We start with a 64-residue minibinder that lays its first helix against the target, an antitoxin Xre/MbcA/ParS-like toxin-binding domain-containing protein from the Terrabacteria group.

Here is the target: MNRLLEHTILAAHDPATGRFDASRLAKALNLTTKEMADILHRTPRGLLKNPDSQQLQSEMARIVQMIVQLRELLDGSMEYVRIWLRSPHPDLGGRTPLSYLIEGKPEVVEALIYAYEVGQPG

And here is the starting binder: MELTEEELGYFLYLLLRAESYFRGKGGLSDDEIRELVLEEVIKAVEAGEPISFEELIERIKRAA

Modelled complex:
């Protein structure tokens, strides 16, 4: 079984439907329902009503991809991923990467991950 | 030695950023980079010494 499938089965994937589930994803990241709802542009109630809706799948896939990449960079540790997301970053003016996800700006976090993966010498 | 969550988060930031720097320079494998960066971060932790990204980079350059 390839690494991406193992991560999605264990973290965010509902094995019965083959879809990502927002409640499972929130649990994997130790996020509140409100935080996950903000990331996915939903209300907490709406998210809980249809956590695996088809309309959420591409947004959740984007988040899962970031998690997979971060986990690769952080020795396979979901605990380190959770800590990294919540830690103030000097490069972000003391803001946390998680704060950008909640604000609806995942591209800031994607840019950090990309820079780490390809290397930024200065 | 025990680290607070705040201290661990800062060291994770340093590890990733320093590894990115040396990966961008080229010439070392990912394993070599991880080993060099982690060694210098651990030395700073054990010494109880605050270290900036710039200081970490300079120490690694001298050690390489």
């Amino acid at each position: 079984m390839n690494r991406l499938l193992e991560h999605t089965i264990l973290a965010a994937h509902d094995p019965a439907t083959g879809r990502f589930d927002a409640s499972r994803l929130a649990k994997a990241l130790n996020l509140t329902t409100k935080e996950m709802a903000d990331i996915l542009h939903r209300t907490p109630r709406g998210l809980l009503k249809n956590p695996d809706s088809q309309q959420l799948q591409s947004e959740m896939a984007r988040i899962v991809q970031m998690i997979v990449q971060l986990r690769e960079l952080l020795d396979g540790s979901m605990e380190y991923v959770r800590i990294w997301l919540r830690s103030p970053h000097p490069d972000l003016g003391g803001r946390t990467p998680l704060s950008y996800l909640i604000e609806g700006k995942p591209e800031v976090v994607e840019a950090l991950i990309y820079a780490y993966e390809v290397g930024q010498p200065g | 030695m025990e680290l607070t969550e705040e201290e661990l988060g800062y060291f994770l930031y340093l590890l990733l950023r320093a590894e990115s720097y040396f990966r961008g320079k080229g010439g070392l494998s990912d394993d070599e980079i991880r080993e060099l960066v982690l060694e210098e971060v651990i030395k700073a932790v054990e010494a109880g010494e605050p270290i900036s990204f710039e200081e970490l980079i300079e120490r690694i350059k001298r050690a390489a």

Along that helix, binder L8 and L12 rest on target Y80 and I83, while binder L16 sits among target L73, L74, W84 and Y116. Binder Y13 covers the target loop from H89 to D91, and binder S20 meets the backbone near the target's C-terminus. From the second helix, binder R34 reaches target D75.

The structures and binding effects we discuss are all predicted, not measured. Each round is compared with the best design so far, which we call the reference.

## Round 1: D30R

This replacement in the second helix is expected to help a great deal. The aspartate has no lasting contact, whereas arginine forms a salt bridge with target D75 and hydrogen-bonds to the backbone of target L73. Turning a negative charge positive beside an acidic residue probably explains the gain, even as a few contacts elsewhere fall away. We carry R30 forward.

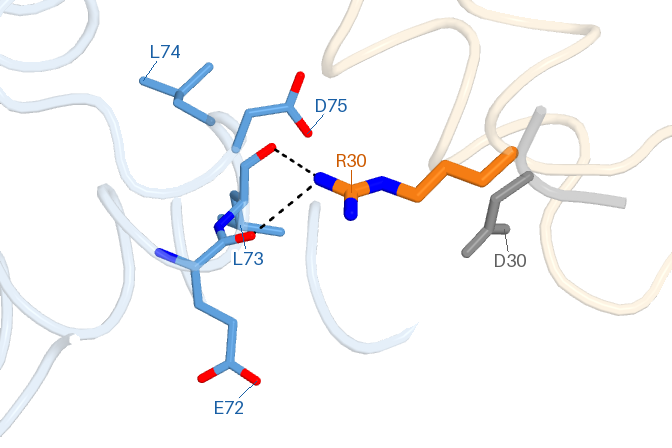
D30R near target L73 and D75, with the old binder laid onto the new pose, the old side chain gray, the new one orange and target residues blue. Each close-up shows one of several predicted models, with close polar atoms joined by dashes; a bond that most other predictions lack is treated as absent in the text.

## Round 2: Y21I

Isoleucine at the end of the first helix is expected to hurt. Like tyrosine, it touches target G122, but binder S20 loses hydrogen bonds to the backbone of target A115 and Q120. The branched side chain may shift how this end sits.

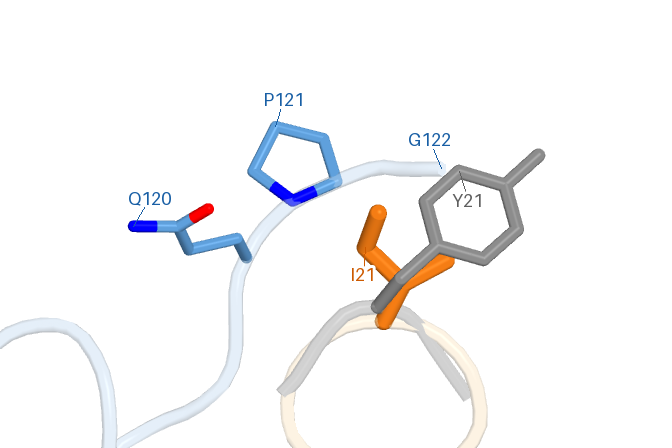
Y21I beside target Q120, P121 and G122.

## Round 3: R17I

We expect R17I to hurt. In the reference, this first-helix arginine only grazes target D91 and Y116, and isoleucine does the same, so the contacts leave the loss unexplained.

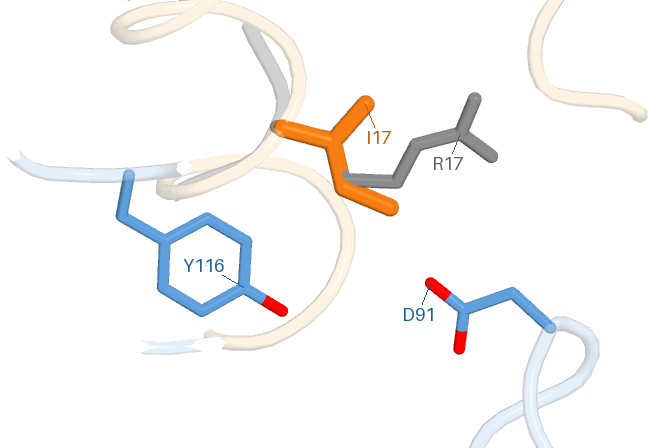
R17I with target D91 and Y116.

## Round 4: L16F and Y21M

Together, these replacements are expected to hurt badly. The binder can no longer be placed reliably on the target. Phenylalanine may crowd the hydrophobic pocket that holds binder L16, but position 21 changes too, so we cannot assign the blame.

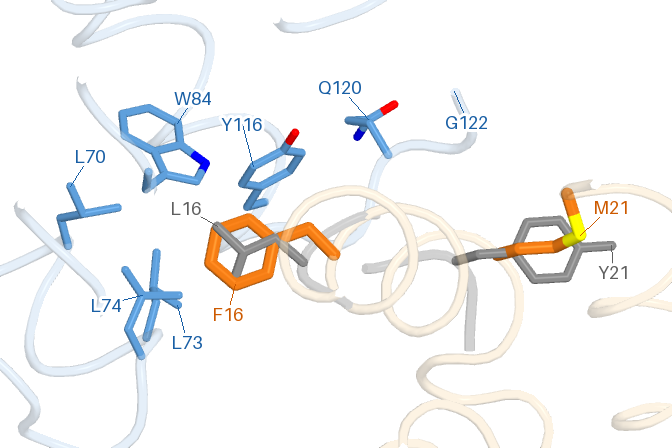
L16F and Y21M with target L73, L74, W84, Y116 and G122.

## Round 5: G9D

Aspartate at position 9 is expected to hurt severely. The binder's glycine lies just within reach of target I83 and S87, and the variant has no dependable placement. Perhaps the helix passes too close here to fit a charged side chain.

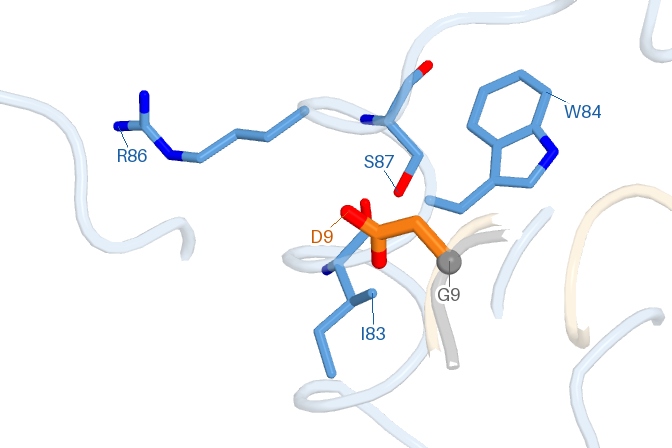
G9D laid onto the earlier design's pose, near target I83, W84, R86 and S87.

## Round 6: E5R and L12I

This pair is expected to make little difference. Binder position 5 touches target I83 with either charge. Isoleucine at 12 keeps target Y80 and I83 and adds L74 and W84, while binder Y10 and Y13 lose some contact with the target loop. The gains and losses may cancel, and the reference stands.

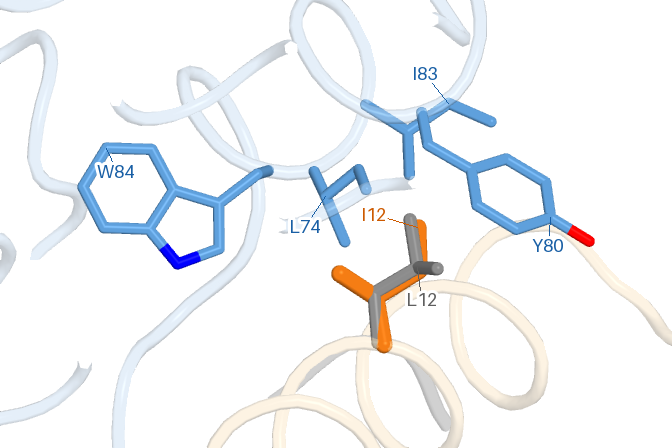
L12I among target L74, Y80, I83 and W84.

## Round 7: L8I

Swapping this leucine for its isomer is expected to hurt. Both rest on target Y80 and I83, but farther along, the binder loses contacts with target P90, D91 and A115 while gaining one with W84. Branching closer to the backbone may nudge the whole helix.

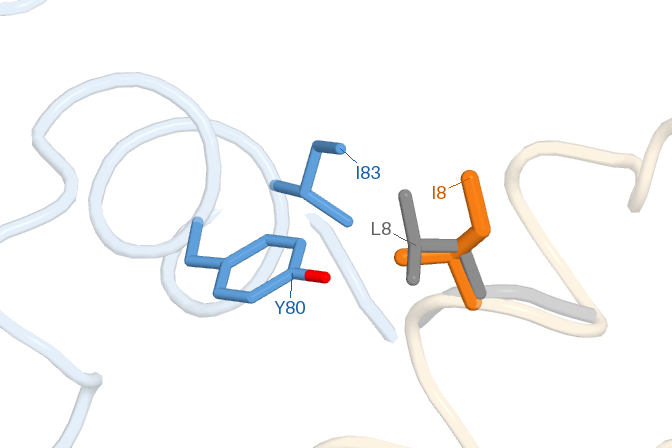
L8I against target Y80 and I83.

## Round 8: R23N

In the loop after the first helix, R23N is expected to neither help nor hurt. Arginine's hydrogen bond to the backbone of target Y116 gives way to glancing contact with target E117 through G119, suggesting that the bond contributes little. We keep the reference.

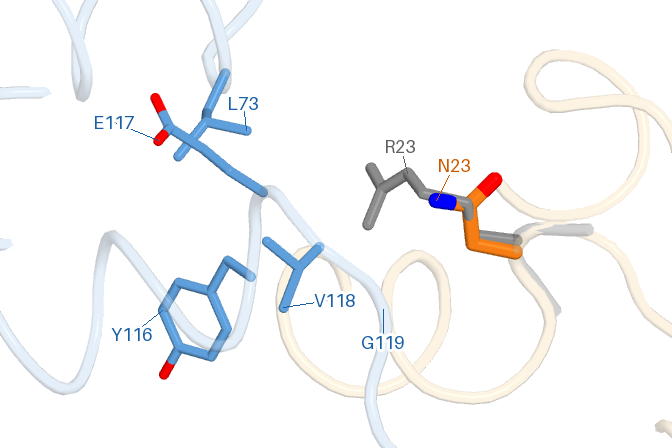
R23N alongside target Y116 through G119.

## Round 9: G9T and R30N

We expect this combination to hurt greatly. No trustworthy binding arrangement emerges. Threonine adds bulk near target I83 and S87, and asparagine removes the charge that pairs with target D75. Either could be responsible.

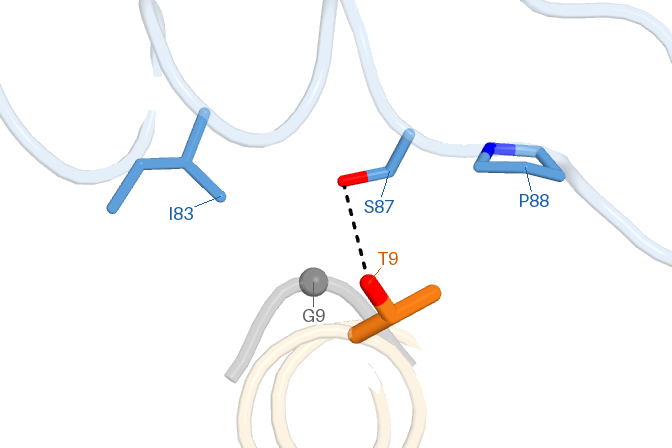
G9T near target I83, S87 and P88.

## Round 10: Y13A

Trimming this tyrosine to alanine is expected to hurt a great deal. The ring spans target H89, P90 and D91, whereas the methyl group reaches only H89. Aromatic rings stack well against proline and histidine, so the binder probably loses an anchor.

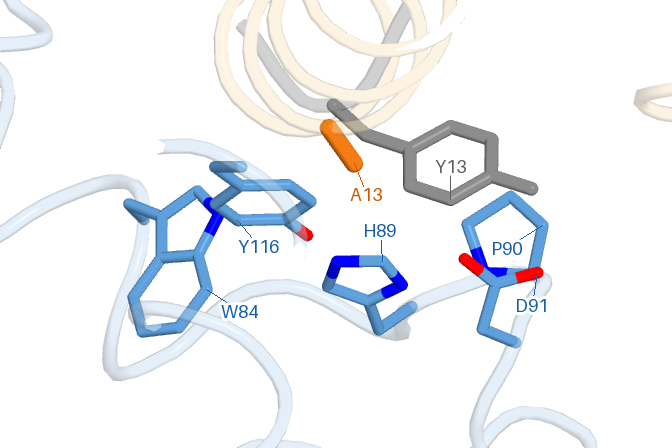
Y13A facing target H89, P90 and D91.

## Round 11: Y21F

Predicted binding is essentially unchanged by Y21F. Either ring lies against target G122. Set beside round 2, this suggests that the ring matters more than its hydroxyl. Tyrosine stays.

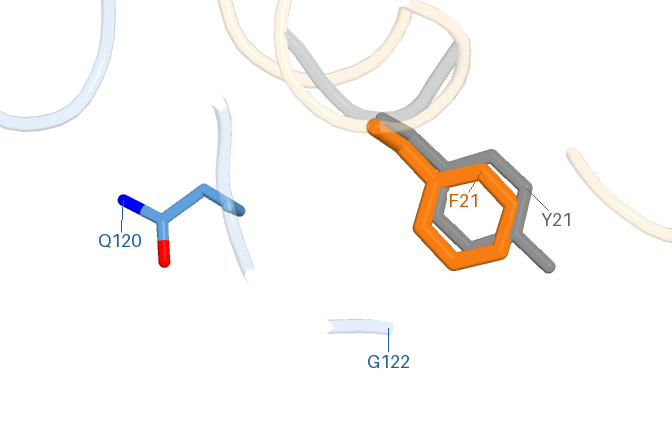
Y21F next to target Q120 and G122.

## Round 12: L12Y

Tyrosine at position 12 is expected to hurt sharply. Leucine nestles against target Y80 and I83, but with tyrosine the binder's position becomes uncertain. A large ring with a polar tip may fit this hydrophobic patch poorly.

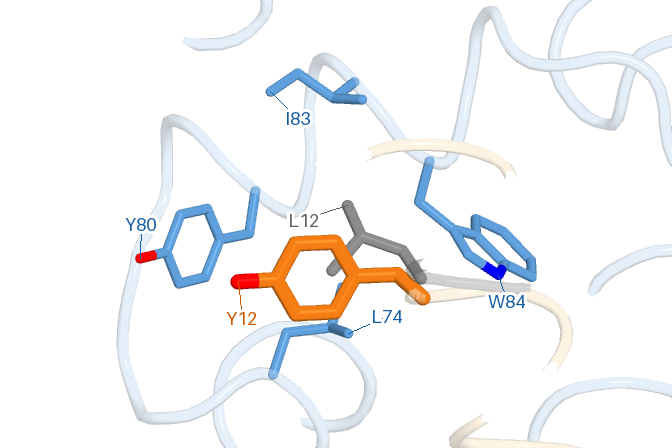
L12Y with target L74, Y80, I83 and W84.

## Round 13: E19R and R34P

The expected effect of these two replacements is about neutral. Where binder E19 only brushes target L73, arginine hydrogen-bonds to that residue's backbone and pairs with target D75. Meanwhile, proline at binder position 34 gives up a salt bridge to the same aspartate. One bridge seems to be traded for another, and neither replacement is adopted in this round.

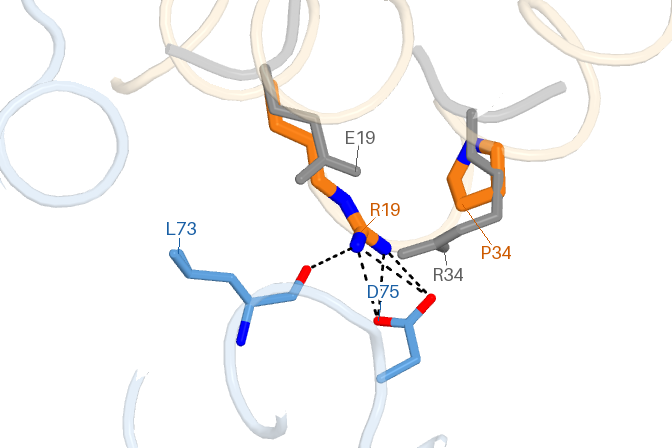
E19R and R34P near target L73 and D75.

## Round 14: L12F

Phenylalanine here is expected to hurt. It keeps target Y80 and I83 and adds L74, but binder L8 loses both its contacts. The ring may lift the neighbouring helical turn away, consistent with crowding by tyrosine and tolerance of the smaller isoleucine.

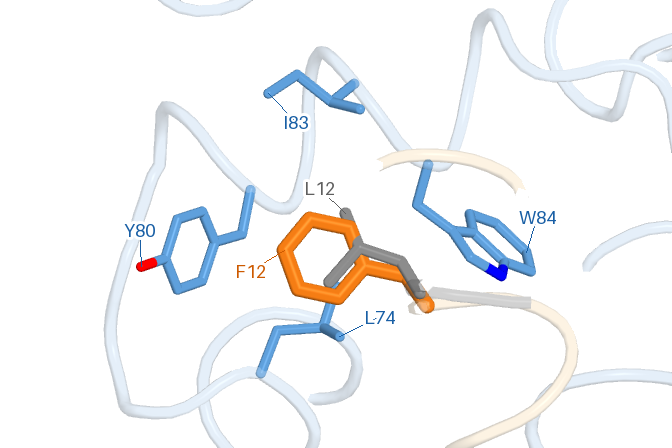
L12F amid target L74, Y80, I83 and W84.

## Round 15: L12F and L16Y

Making both leucines aromatic is expected to hurt severely. Their packing against the target's hydrophobic patch gives way to no reliable arrangement. Since L12F alone costs less, L16Y appears to add damage in this setting, plausibly through bulk.

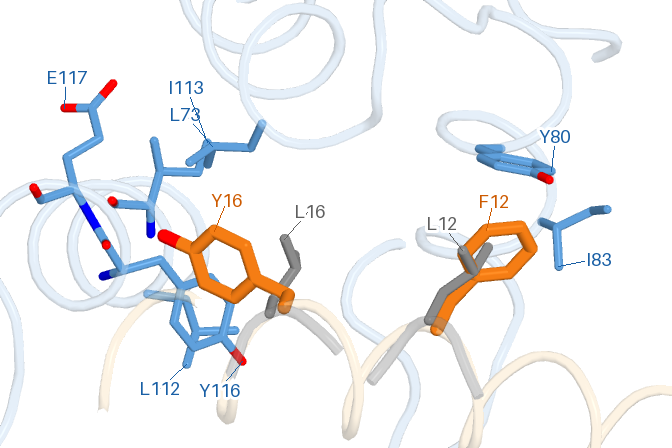
L12F and L16Y laid onto the earlier design's pose, with target L73, Y80, I83 and Y116.

## Round 16: E19R

On its own, E19R is expected to help. A passing contact again becomes a hydrogen bond to the backbone of target L73 and a salt bridge with target D75, and binder L12 also reaches target W84. Comparison with round 13 suggests that R34P cancels this benefit, by removing a bridge or straining the second helix. R19 joins the reference.

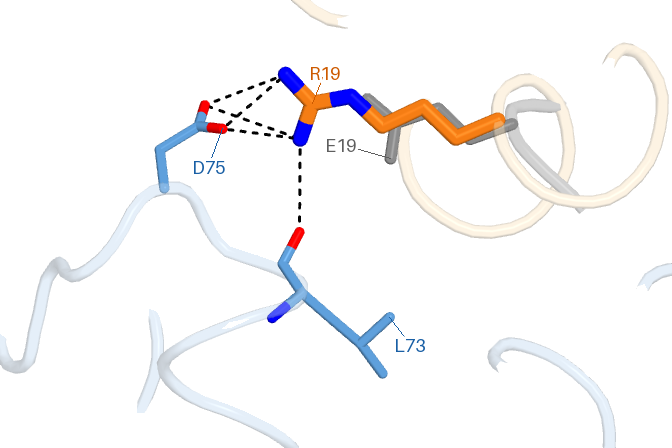
E19R beside target L73 and D75.

## Round 17: K25L

We expect no real change from K25L. The loop lysine has no steady partner, while leucine touches target G122. A terminal glycine offers little surface to bury, which may be why. Lysine remains.

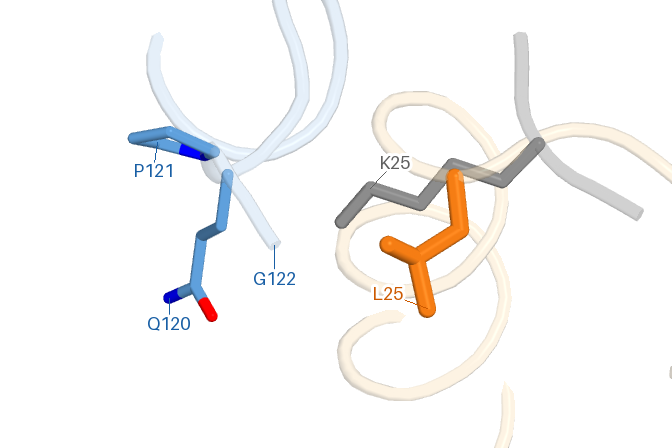
K25L near target Q120, P121 and G122.

## Round 18: R23G

Removing this side chain is expected to leave binding about level. Arginine's hydrogen bonds to the backbone of target Y116 and E117 disappear, while binder S20 gains a backbone hydrogen bond with target Q120, possibly in compensation. The reference holds.

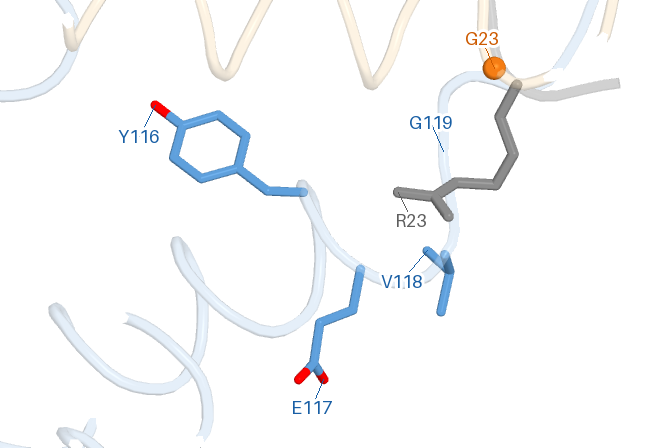
R23G with target Y116 through G119.

## Round 19: S20A and R23K

These replacements are together expected to help. Alanine keeps serine's packing on target Y116, and its backbone hydrogen-bonds to that of target Q120. Lysine gives up arginine's hydrogen bonds and lies along target E117, V118 and G119. Alanine's preference for helices and lysine's flexibility may both improve the fit, but neither is tested alone. We keep both.

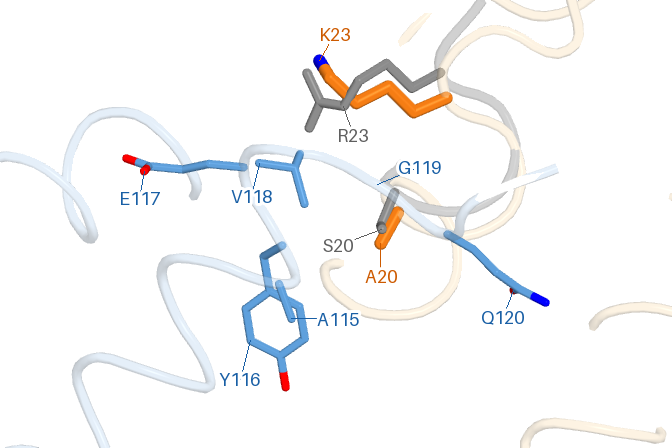
S20A and R23K alongside target A115 through Q120.

## The resulting design

The best design overall carries E19R, S20A, R23K and D30R. It is predicted to bind far better than the start, with a confidently modelled interface.

Here is its sequence: MELTEEELGYFLYLLLRARAYFKGKGGLSRDEIRELVLEEVIKAVEAGEPISFEELIERIKRAA

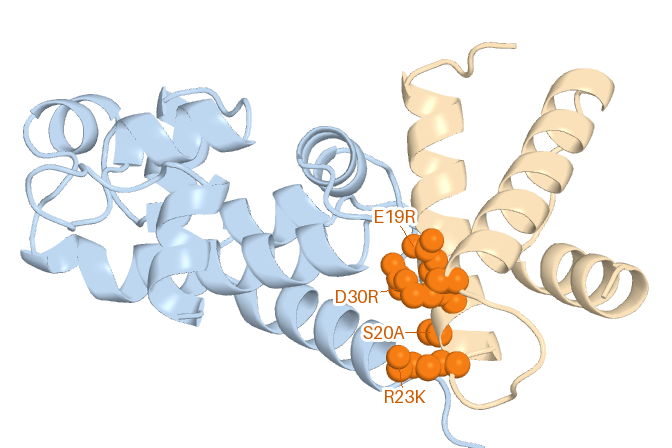
The final complex, with the target pale blue, the binder pale orange and side chains that differ from the start as orange spheres.

So what does this target want? The predictions favor a helix with aliphatic side chains on the patch formed by target L73, L74, Y80, I83, W84 and Y116: leucine at binder positions 8 and 16, and leucine or isoleucine at 12. They favor binder Y13 across the target's H89 to D91 loop, and binder arginines at 19, 30 and 34 around target D75 and the nearby backbone. Toward the target's tail, they favor an aromatic ring at binder position 21 and the pairing of A20 with K23, although loop positions 23 and 25 are fairly tolerant.

On the binder, the predictions argue against acidic residues at 19 and 30, rings at 12, and isoleucine at 8, 17 or 21. They also favor leaving G9 alone and keeping rings out of position 16, though that last lesson rests only on paired replacements.